User: The target is a hemerythrin-like metal-binding protein from Clostridium, possibly one domain of it: MKLIWEKSLEIGYPDIDNQHKELLERINYFFESVNSGATKEEVIRILDFLEKYTNDHCKLEEEIQRKYNYGKYNQQCIQHQVFRNHLQDIRYIYESYGVTGAVINYMQQKILDFWNYHIQKLDKDFGRFLKEKCKVTI

The starting design is a 72-residue minibinder: QRFEDLPPSDQVNVAMRAGSKEFFDYYERLQARSGDPGARAEAPRAPPEFFAWHREMRRRQVEAVKREAEAE

Predicted structure:
């Protein structure tokens, strides 16, 4: 599995766009490592990254969305909270059972859902909103 | 304003419009389980019902993953 960066994913806010690119790169690295036999260190690295991502990056997005009265701000918050809840579950299972095929598969599914249902859909809509309200070049 | 701070009816409307996989899955399961219009009247109009279902769905998924991990 390999996720592809496309220009249409750019929302036109450099800090957010850079963080989305880093997210894509870290997800692809993790997916590739699963094909090669993912290690405990690689699982911990992606989990630590995703937890920090949802704490720092999602808060930045929510702040901007609130400032400009983005109409789907509450949808953003719901999807962020859903993903945070899944990360908590993954951490709990990992701490109980370590790195197993079951844990890795569960992680891949939740990460892919977040990319497909949040990044590729709702964040694209946010990018269109910013272009209309803030004259941000995409 | 955070989702949790919205009135319950607004929270349900926002979640339905979000297109989140979990929320669509929630409504599909309610409709498939019930052929009774009365049961649909119990469908979530408020976030507590969605988050209660989401918590139970997560519990089931976690238990399934634990069983698979124990078998390894």
């Amino acid at each position: 599995m390999k996720l592809i960066w496309e220009k249409s994913l750019e929302i036109g806010y450099p800090d957010i766009d850079n963080q989305h690119k880093e997210l894509l790169e870290r997800i692809n690295y993790f997916f590739e490592s699963v094909n090669s036999g993912a290690t405990k260190e690689e699982v911990i690295r992606i989990l630590d990254f995703l937890e920090k991502y949802t704490n720092d990056h999602c808060k930045l997005e929510e702040e901007i969305q609130r400032k400009y009265n983005y109409g789907k701000y509450n949808q953003q918050c719901i999807q962020h909270q859903v993903f945070r809840n899944h990360l908590q579950d993954i951490r709990y299972i990992y701490e109980s059972y370590g790195v197993t095929g079951a844990v890795i598969n569960y992680m891949q599914q939740k990460i892919l859902d977040f990319w497909n249902y949040h990044i590729q859909k709702l964040d694209k809509d946010f990018g269109r909103f910013l272009k209309e309200k803030c004259k941000v070049t995409i | 304003q955070r989702f949790e701070d919205l009135p319950p009816s607004d929270q349900v409307n926002v979640a339905m419009r979000a297109g989140s996989k979990e929320f669509f899955d929630y409504y599909e399961r309610l409709q498939a389980r019930s052929g009774d219009p009365g049961a649909r009247a119990e469908a979530p109009r408020a976030p507590p019902e969605f988050f209660a279902w989401h918590r139970e769905m997560r519990r089931r998924q976690v238990e399934a993953v634990k069983r698979e991990a124990e078998a390894e």

Where does it sit?

Advisor: Its two helices lie against a mostly helical face of the target, from around Gln75 to Tyr117. All structures and binding changes here are computed, not measured. Each variant is compared with the template, the best design so far.

User: The binder's Lys21 rests against target Tyr117. Is lysine 21 to asparagine predicted to weaken or strengthen the grip?

Advisor: Neither; the predicted grip is essentially unchanged, so the template stays. Asn21 still meets Tyr117, and in a shifted pose binder Asp25 forms a salt bridge with target Lys121. That contact apparently needs no long, charged side chain.

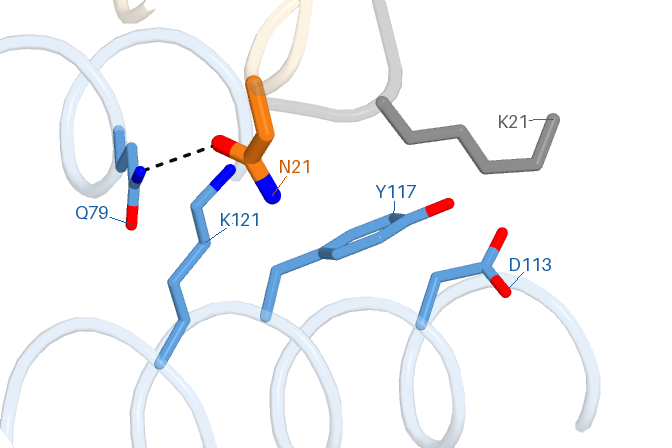
Lysine 21 to asparagine near target Gln79, Asp113, Tyr117 and Lys121, with the old side chain gray, the new one orange and target residues blue. Only one of the repeated predictions is pictured each time, with dashes for its possible hydrogen bonds; the text follows the consensus of the predictions, so the two can differ.

User: Binder Ala69, late in helix 2, touches target Tyr97 and Thr100. Does alanine 69 to serine improve predicted binding, or is it a liability?

Advisor: Neither; it's predicted to be neutral and isn't kept. Ser69 retains both contacts and hydrogen-bonds to Thr100, while the pose shifts and binder Glu22 pairs with target Lys110. The new bonds may only repay the cost of displacing water.

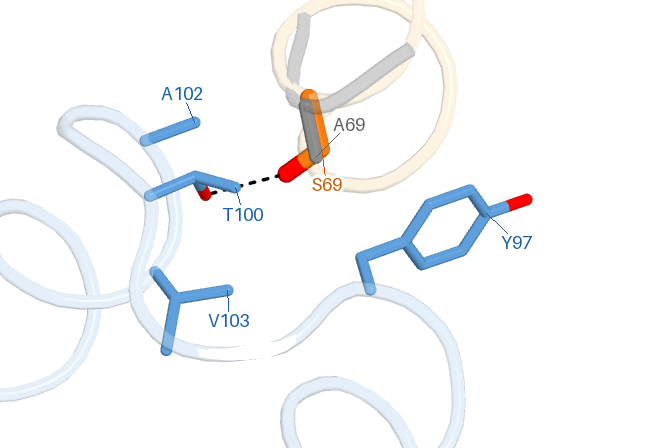
Alanine 69 to serine, with target Tyr97, Thr100, Ala102 and Val103.

User: Binder Asp10 and Tyr26, in helix 1, have no steady target contact. Should aspartate 10 to serine with tyrosine 26 to leucine go into the affinity-maturation round?

Advisor: Yes; the pair is predicted to boost binding and enters the template. Neither new residue makes steady contact, but the pose moves. Binder Ser20 now hydrogen-bonds to target Asp113 and binder Phe24 meets target Gln75, while binder Arg58 loses a backbone hydrogen bond with target Asn85. The benefit looks indirect and can't be assigned to either substitution.

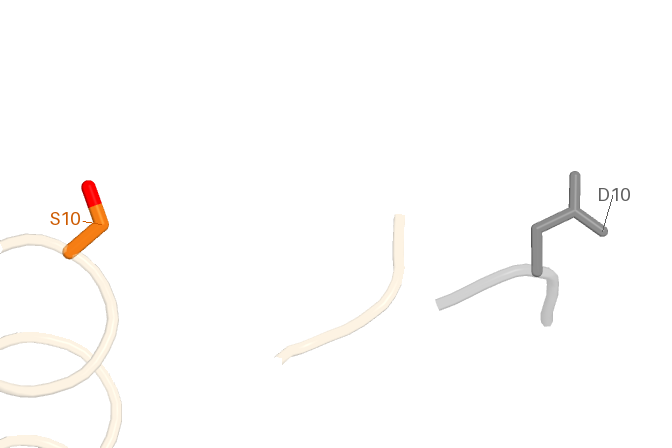
Aspartate 10 to serine, with the old binder laid onto the new pose and no target residue close enough to draw.

User: Binder Gly19 grazes target Asp113, and Glu42 has a backbone hydrogen bond with target Arg66. Binder Lys66 lies against target Tyr92 and Tyr97, and the binder's terminal Glu72 engages target Thr100, Gly101 and Ala102. True or false: glycine 19 to arginine, glutamate 42 to leucine, lysine 66 to glutamate and glutamate 72 to lysine together weaken predicted binding.

Advisor: True, it becomes far weaker, and the template stays. The prediction can't place this variant reliably, so there are no new contacts to read. Crowding at position 19 or the charge reversals could be responsible, but none is tested alone.

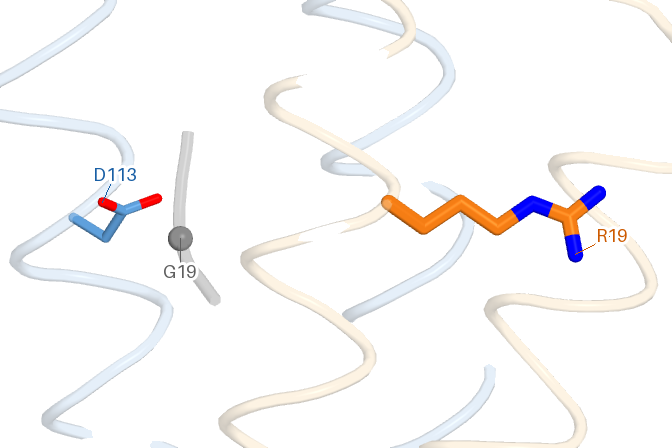
Glycine 19 to arginine near target Asp113, with the variant laid onto the earlier design's pose.

User: Binder Val62, in helix 2, sits against target Asp89, Tyr92 and Ile93. Does valine 62 to isoleucine make this a better binder in the prediction?

Advisor: Yes, a far better one, and it becomes the template. Ile62 has the same neighbors, and its extra carbon probably fills this largely hydrophobic patch more snugly. Helix 1 also changes partners: binder Ser10 hydrogen-bonds to target Gln109 and binder Asn13 to Gln109 and Lys110, while binder Ser20 lets go of target Asp113 and Tyr117.

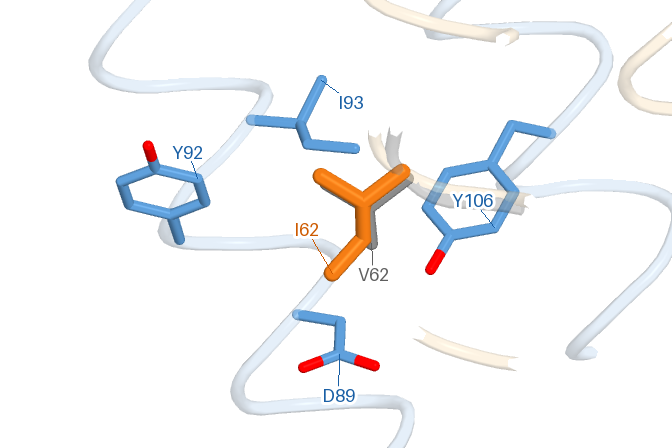
Valine 62 to isoleucine, with target Asp89, Tyr92, Ile93 and Tyr106.

User: Binder Phe24 covers target Gln75, Ile78 and Gln79, and binder Glu28 forms a salt bridge with target Lys72. Do phenylalanine 24 to serine and glutamate 28 to histidine weaken or strengthen the predicted grip?

Advisor: They weaken it greatly and are dropped. Ser24 only brushes Gln75, and His28 has no steady partner. The pose shifts, breaking the bonds from binder Ser10 and Asn13 to target Gln109 and Lys110. Losing the ring's broad surface plausibly matters, though the two effects can't be separated.

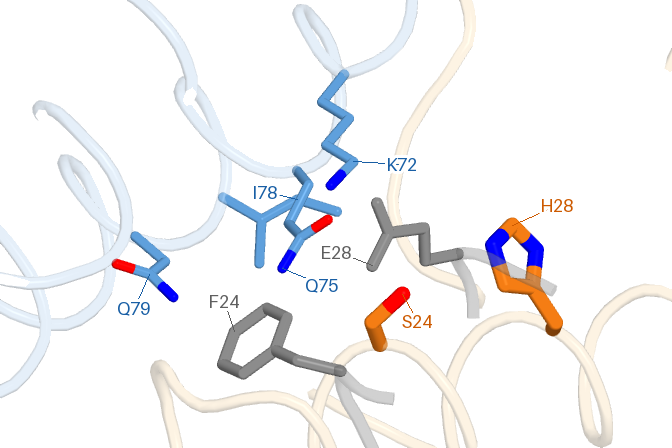
Phenylalanine 24 to serine and glutamate 28 to histidine, with target Lys72, Gln75, Ile78 and Gln79.

User: Binder Asn13 hydrogen-bonds to target Gln109, Lys110 and Asp113, while binder Pro47 has no steady contact. Do asparagine 13 to glutamine and proline 47 to threonine improve predicted binding, or are they a liability?

Advisor: They're a major predicted liability, so the template stays. Neither new residue holds the target. The pose shifts, and although binder Lys21 meets target Tyr117, binder Ser10 loses target Gln109 and binder Arg17 its salt bridge with Asp113. Glutamine's amide may reach too far for this polar cluster.

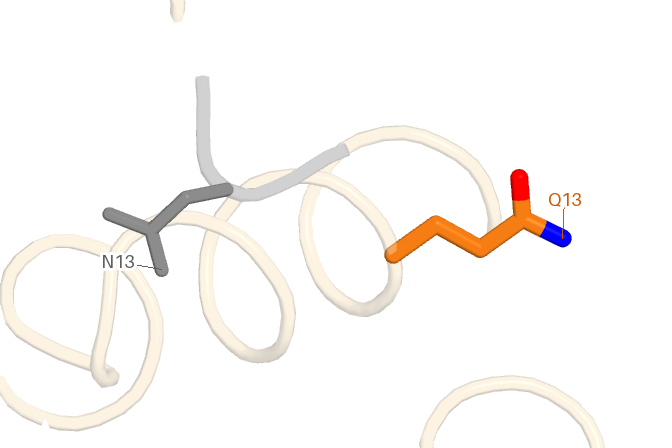
Asparagine 13 to glutamine, with the old binder laid onto the new pose and no target residue close enough to draw.

User: Binder Glu70 lies against target Tyr97 and hydrogen-bonds to it. Should glutamate 70 to arginine go into affinity maturation?

Advisor: It's optional; predicted binding seems unaffected, and the template keeps glutamate. Arg70 makes the same contacts, probably because a tyrosine hydroxyl can either donate or accept a hydrogen bond.

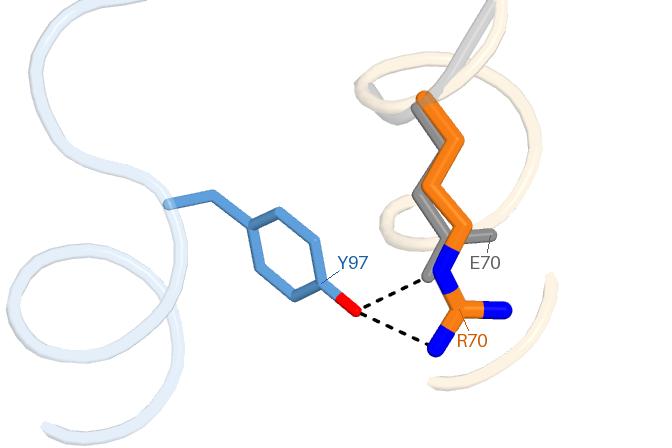
Glutamate 70 to arginine beside target Tyr97.

User: Binder Phe24 still covers target Gln75, Ile78 and Gln79, and binder Glu72 touches target Thr100 and bonds to the backbone of Gly101 and Ala102. True or false: phenylalanine 24 to isoleucine with glutamate 72 to alanine weakens predicted binding.

Advisor: True, it becomes weaker, and neither is kept. Ile24 holds Gln75 and Ile78 but misses Gln79, and Ala72 loses its hold. Binder Glu28 also trades target Lys72 for Gln75. Either smaller side chain could account for the decline.

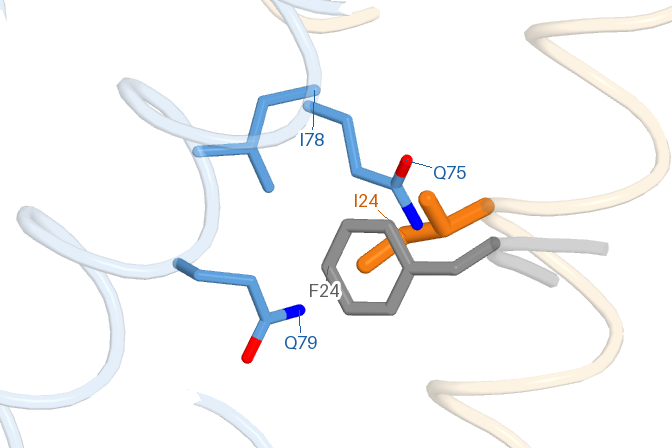
Phenylalanine 24 to isoleucine, with target Gln75, Ile78 and Gln79.

User: Binder Glu28 pairs with target Lys72. In binder helix 2, Arg40 skims target Gly71 and Asn74, Pro44 skims Asn74, and Arg45 has no steady contact. Do glutamate 28 to aspartate, arginine 40 to leucine, proline 44 to serine and arginine 45 to valine make a better predicted binder?

Advisor: Yes, they do, and all four join the template. Asp28 gives up the salt bridge and hydrogen-bonds to target Gln75, while the other three make no steady contact. The contacts don't clearly explain the gain, but that salt bridge appears dispensable.

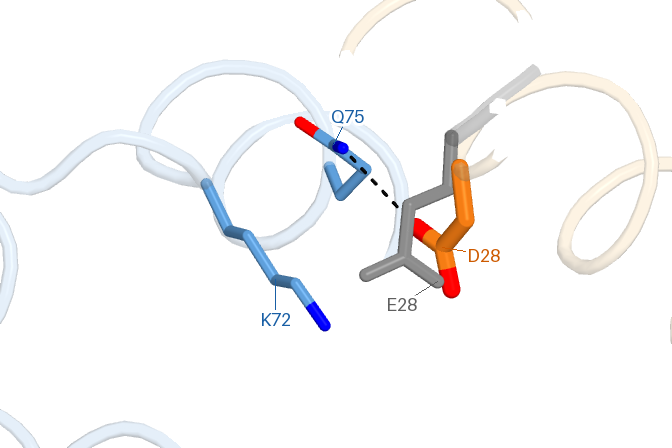
Glutamate 28 to aspartate, with target Lys72 and Gln75.

User: Binder Asn13 bonds to target Gln109, Lys110 and Asp113, and binder Ile62 touches target Asp89, Tyr92 and Ile93. Do asparagine 13 to leucine and isoleucine 62 to valine weaken or strengthen the predicted grip?

Advisor: They weaken it sharply and are discarded. Leu13, whose side chain can't hydrogen-bond, loses contact, while Val62 keeps the same neighbors. Binder Ser10, Tyr27 and Phe51 lose target Gln109, Ile78 and Val82, respectively. Both substitutions may contribute, since valine has already fared worse than isoleucine.

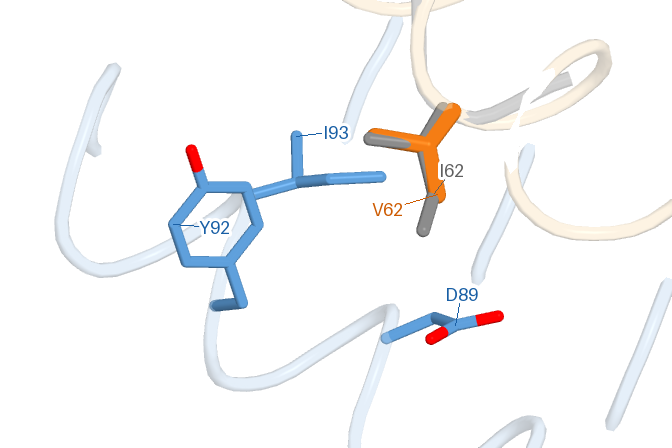
Isoleucine 62 to valine, with target Asp89, Tyr92 and Ile93.

User: Binder His54, in helix 2, leans on target Val82 and hydrogen-bonds to target His86. Does histidine 54 to leucine improve predicted binding, or is it a liability?

Advisor: It's a large predicted liability, and histidine stays. Leu54 still touches Val82 but can't bond to His86. As this is the only substitution, it suggests the position needs a polar group as well as bulk.

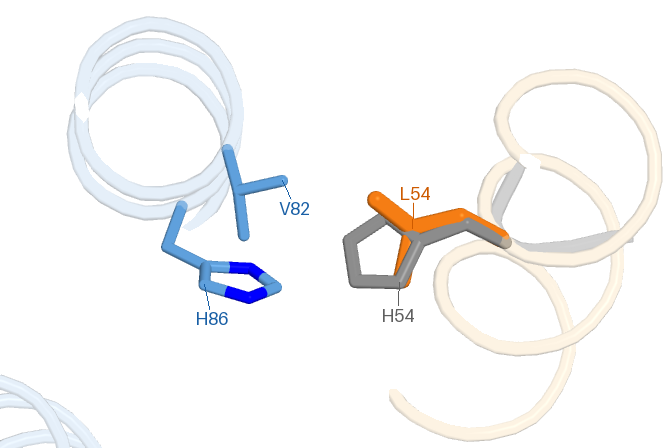
Histidine 54 to leucine, with target Val82 and His86.

User: In the current template, binder Glu70 still touches and bonds to target Tyr97. Should glutamate 70 to arginine go into affinity maturation here?

Advisor: No; it's predicted to undermine binding this time, and glutamate stays. Arg70 keeps the Tyr97 contacts, so local chemistry doesn't explain it. Farther away, binder Gln31 bonds to the backbone of target Gly71, while binder Pro47 and Phe51 lose target Ile78 and Val82. A substitution's effect can depend on the template.

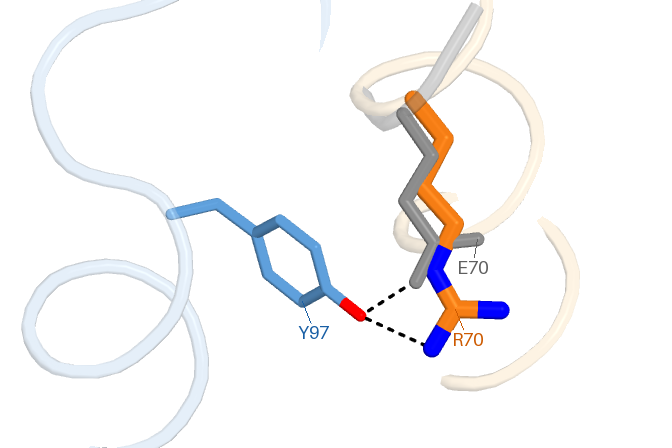
Glutamate 70 to arginine in the current template, beside target Tyr97.

User: Binder Pro47 now touches target Ile78. True or false: proline 47 to threonine weakens predicted binding.

Advisor: False; predicted binding barely shifts, and the template stays. Thr47 also meets Ile78, while binder Ser10 gains a bond to target Asn105 and binder Asn13 settles against Gln109. This points to Gln13 as the likelier cause of the earlier paired loss, though that template was different.

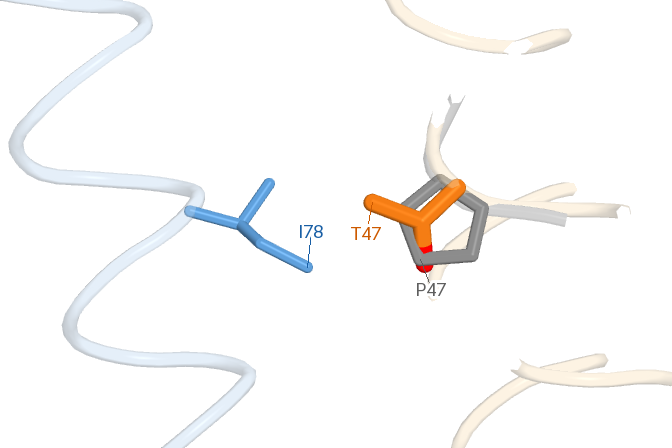
Proline 47 to threonine beside target Ile78.

User: Binder Asn13 bonds to target Gln109, Lys110 and Asp113, and binder Leu40 has no steady contact. Do asparagine 13 to glutamine and leucine 40 to arginine make a better predicted binder?

Advisor: No, a far worse one, so neither is kept. Gln13 touches Gln109 and Lys110 but bonds only to Asp113, and Arg40 finds no steady partner. Asparagine's shorter reach again seems to fit better, although the arginine may share the blame.

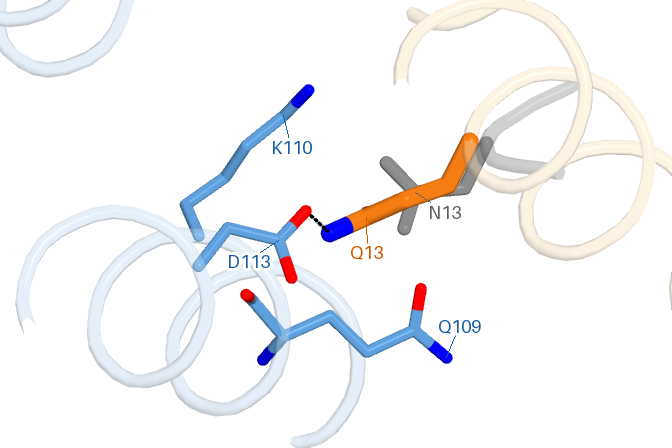
Asparagine 13 to glutamine, with target Gln109, Lys110 and Asp113.

User: Binder Asn13 and Ile62 hold their usual partners, binder Pro47 touches target Ile78, and binder Ala69 touches target Tyr97. Do asparagine 13 to arginine, proline 47 to aspartate, isoleucine 62 to valine and alanine 69 to isoleucine weaken or strengthen the predicted grip?

Advisor: They weaken it greatly, and the template stays. Arg13 and Asp47 lose contact, Val62 keeps its neighbors, and Ile69 adds target Thr100. Despite some added contact elsewhere, binder Ser10, Phe24 and Phe51 lose target Gln109, Tyr117 and Ile78, respectively. A charge beside hydrophobic Ile78 may hurt, but so may the substitutions at 13 and 62.

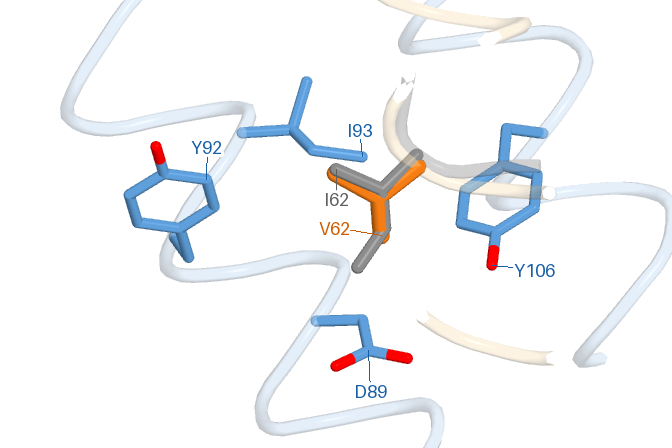
Isoleucine 62 to valine, with target Asp89, Tyr92, Ile93 and Tyr106.

User: Which design comes out best?

Advisor: The template carrying Ser10, Leu26, Asp28, Leu40, Ser44, Val45 and Ile62. It is predicted to bind far better than the start, with a confidently modelled interface.

Its sequence is: QRFEDLPPSSQVNVAMRAGSKEFFDLYDRLQARSGDPGALAEASVAPPEFFAWHREMRRRQIEAVKREAEAE

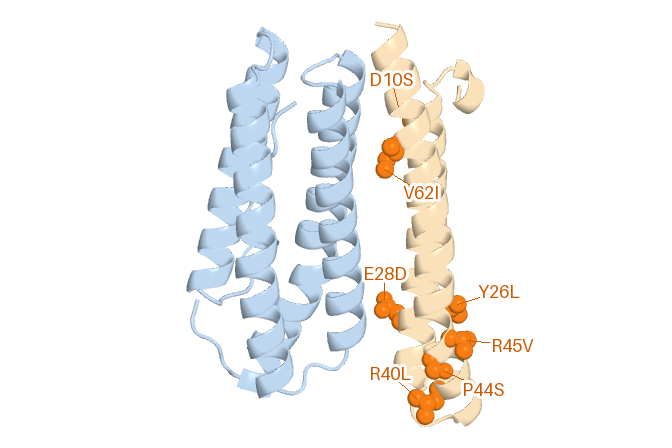
The whole final complex, with the target pale blue, the binder pale orange and side chains that differ from the start as orange spheres.

User: What does this target want from a binder?

Advisor: The predictions favor isoleucine at binder position 62, against target Tyr92 and Ile93, and histidine at 54, reaching target Val82 and His86. Single substitutions support both. They also favor asparagine at binder position 13, bonding to target Gln109, Lys110 and Asp113, and probably phenylalanine at 24 and glutamate at 72, though these three change only alongside other substitutions.

In the final model, binder Phe23, Phe24, Tyr27, Phe50 and Phe51 surround target Ile78, while binder Arg17 and Arg58 form salt bridges with target Asp113 and Asp89. Apart from Phe24, these go untested. Binder positions 21, 47 and 69 tolerate the small polar residues tried singly, without predicted gain.

The predictions argue against valine at binder position 62, leucine at 54, longer or nonpolar replacements for Asn13, shrinking Phe24 and, in the final template, arginine at 70.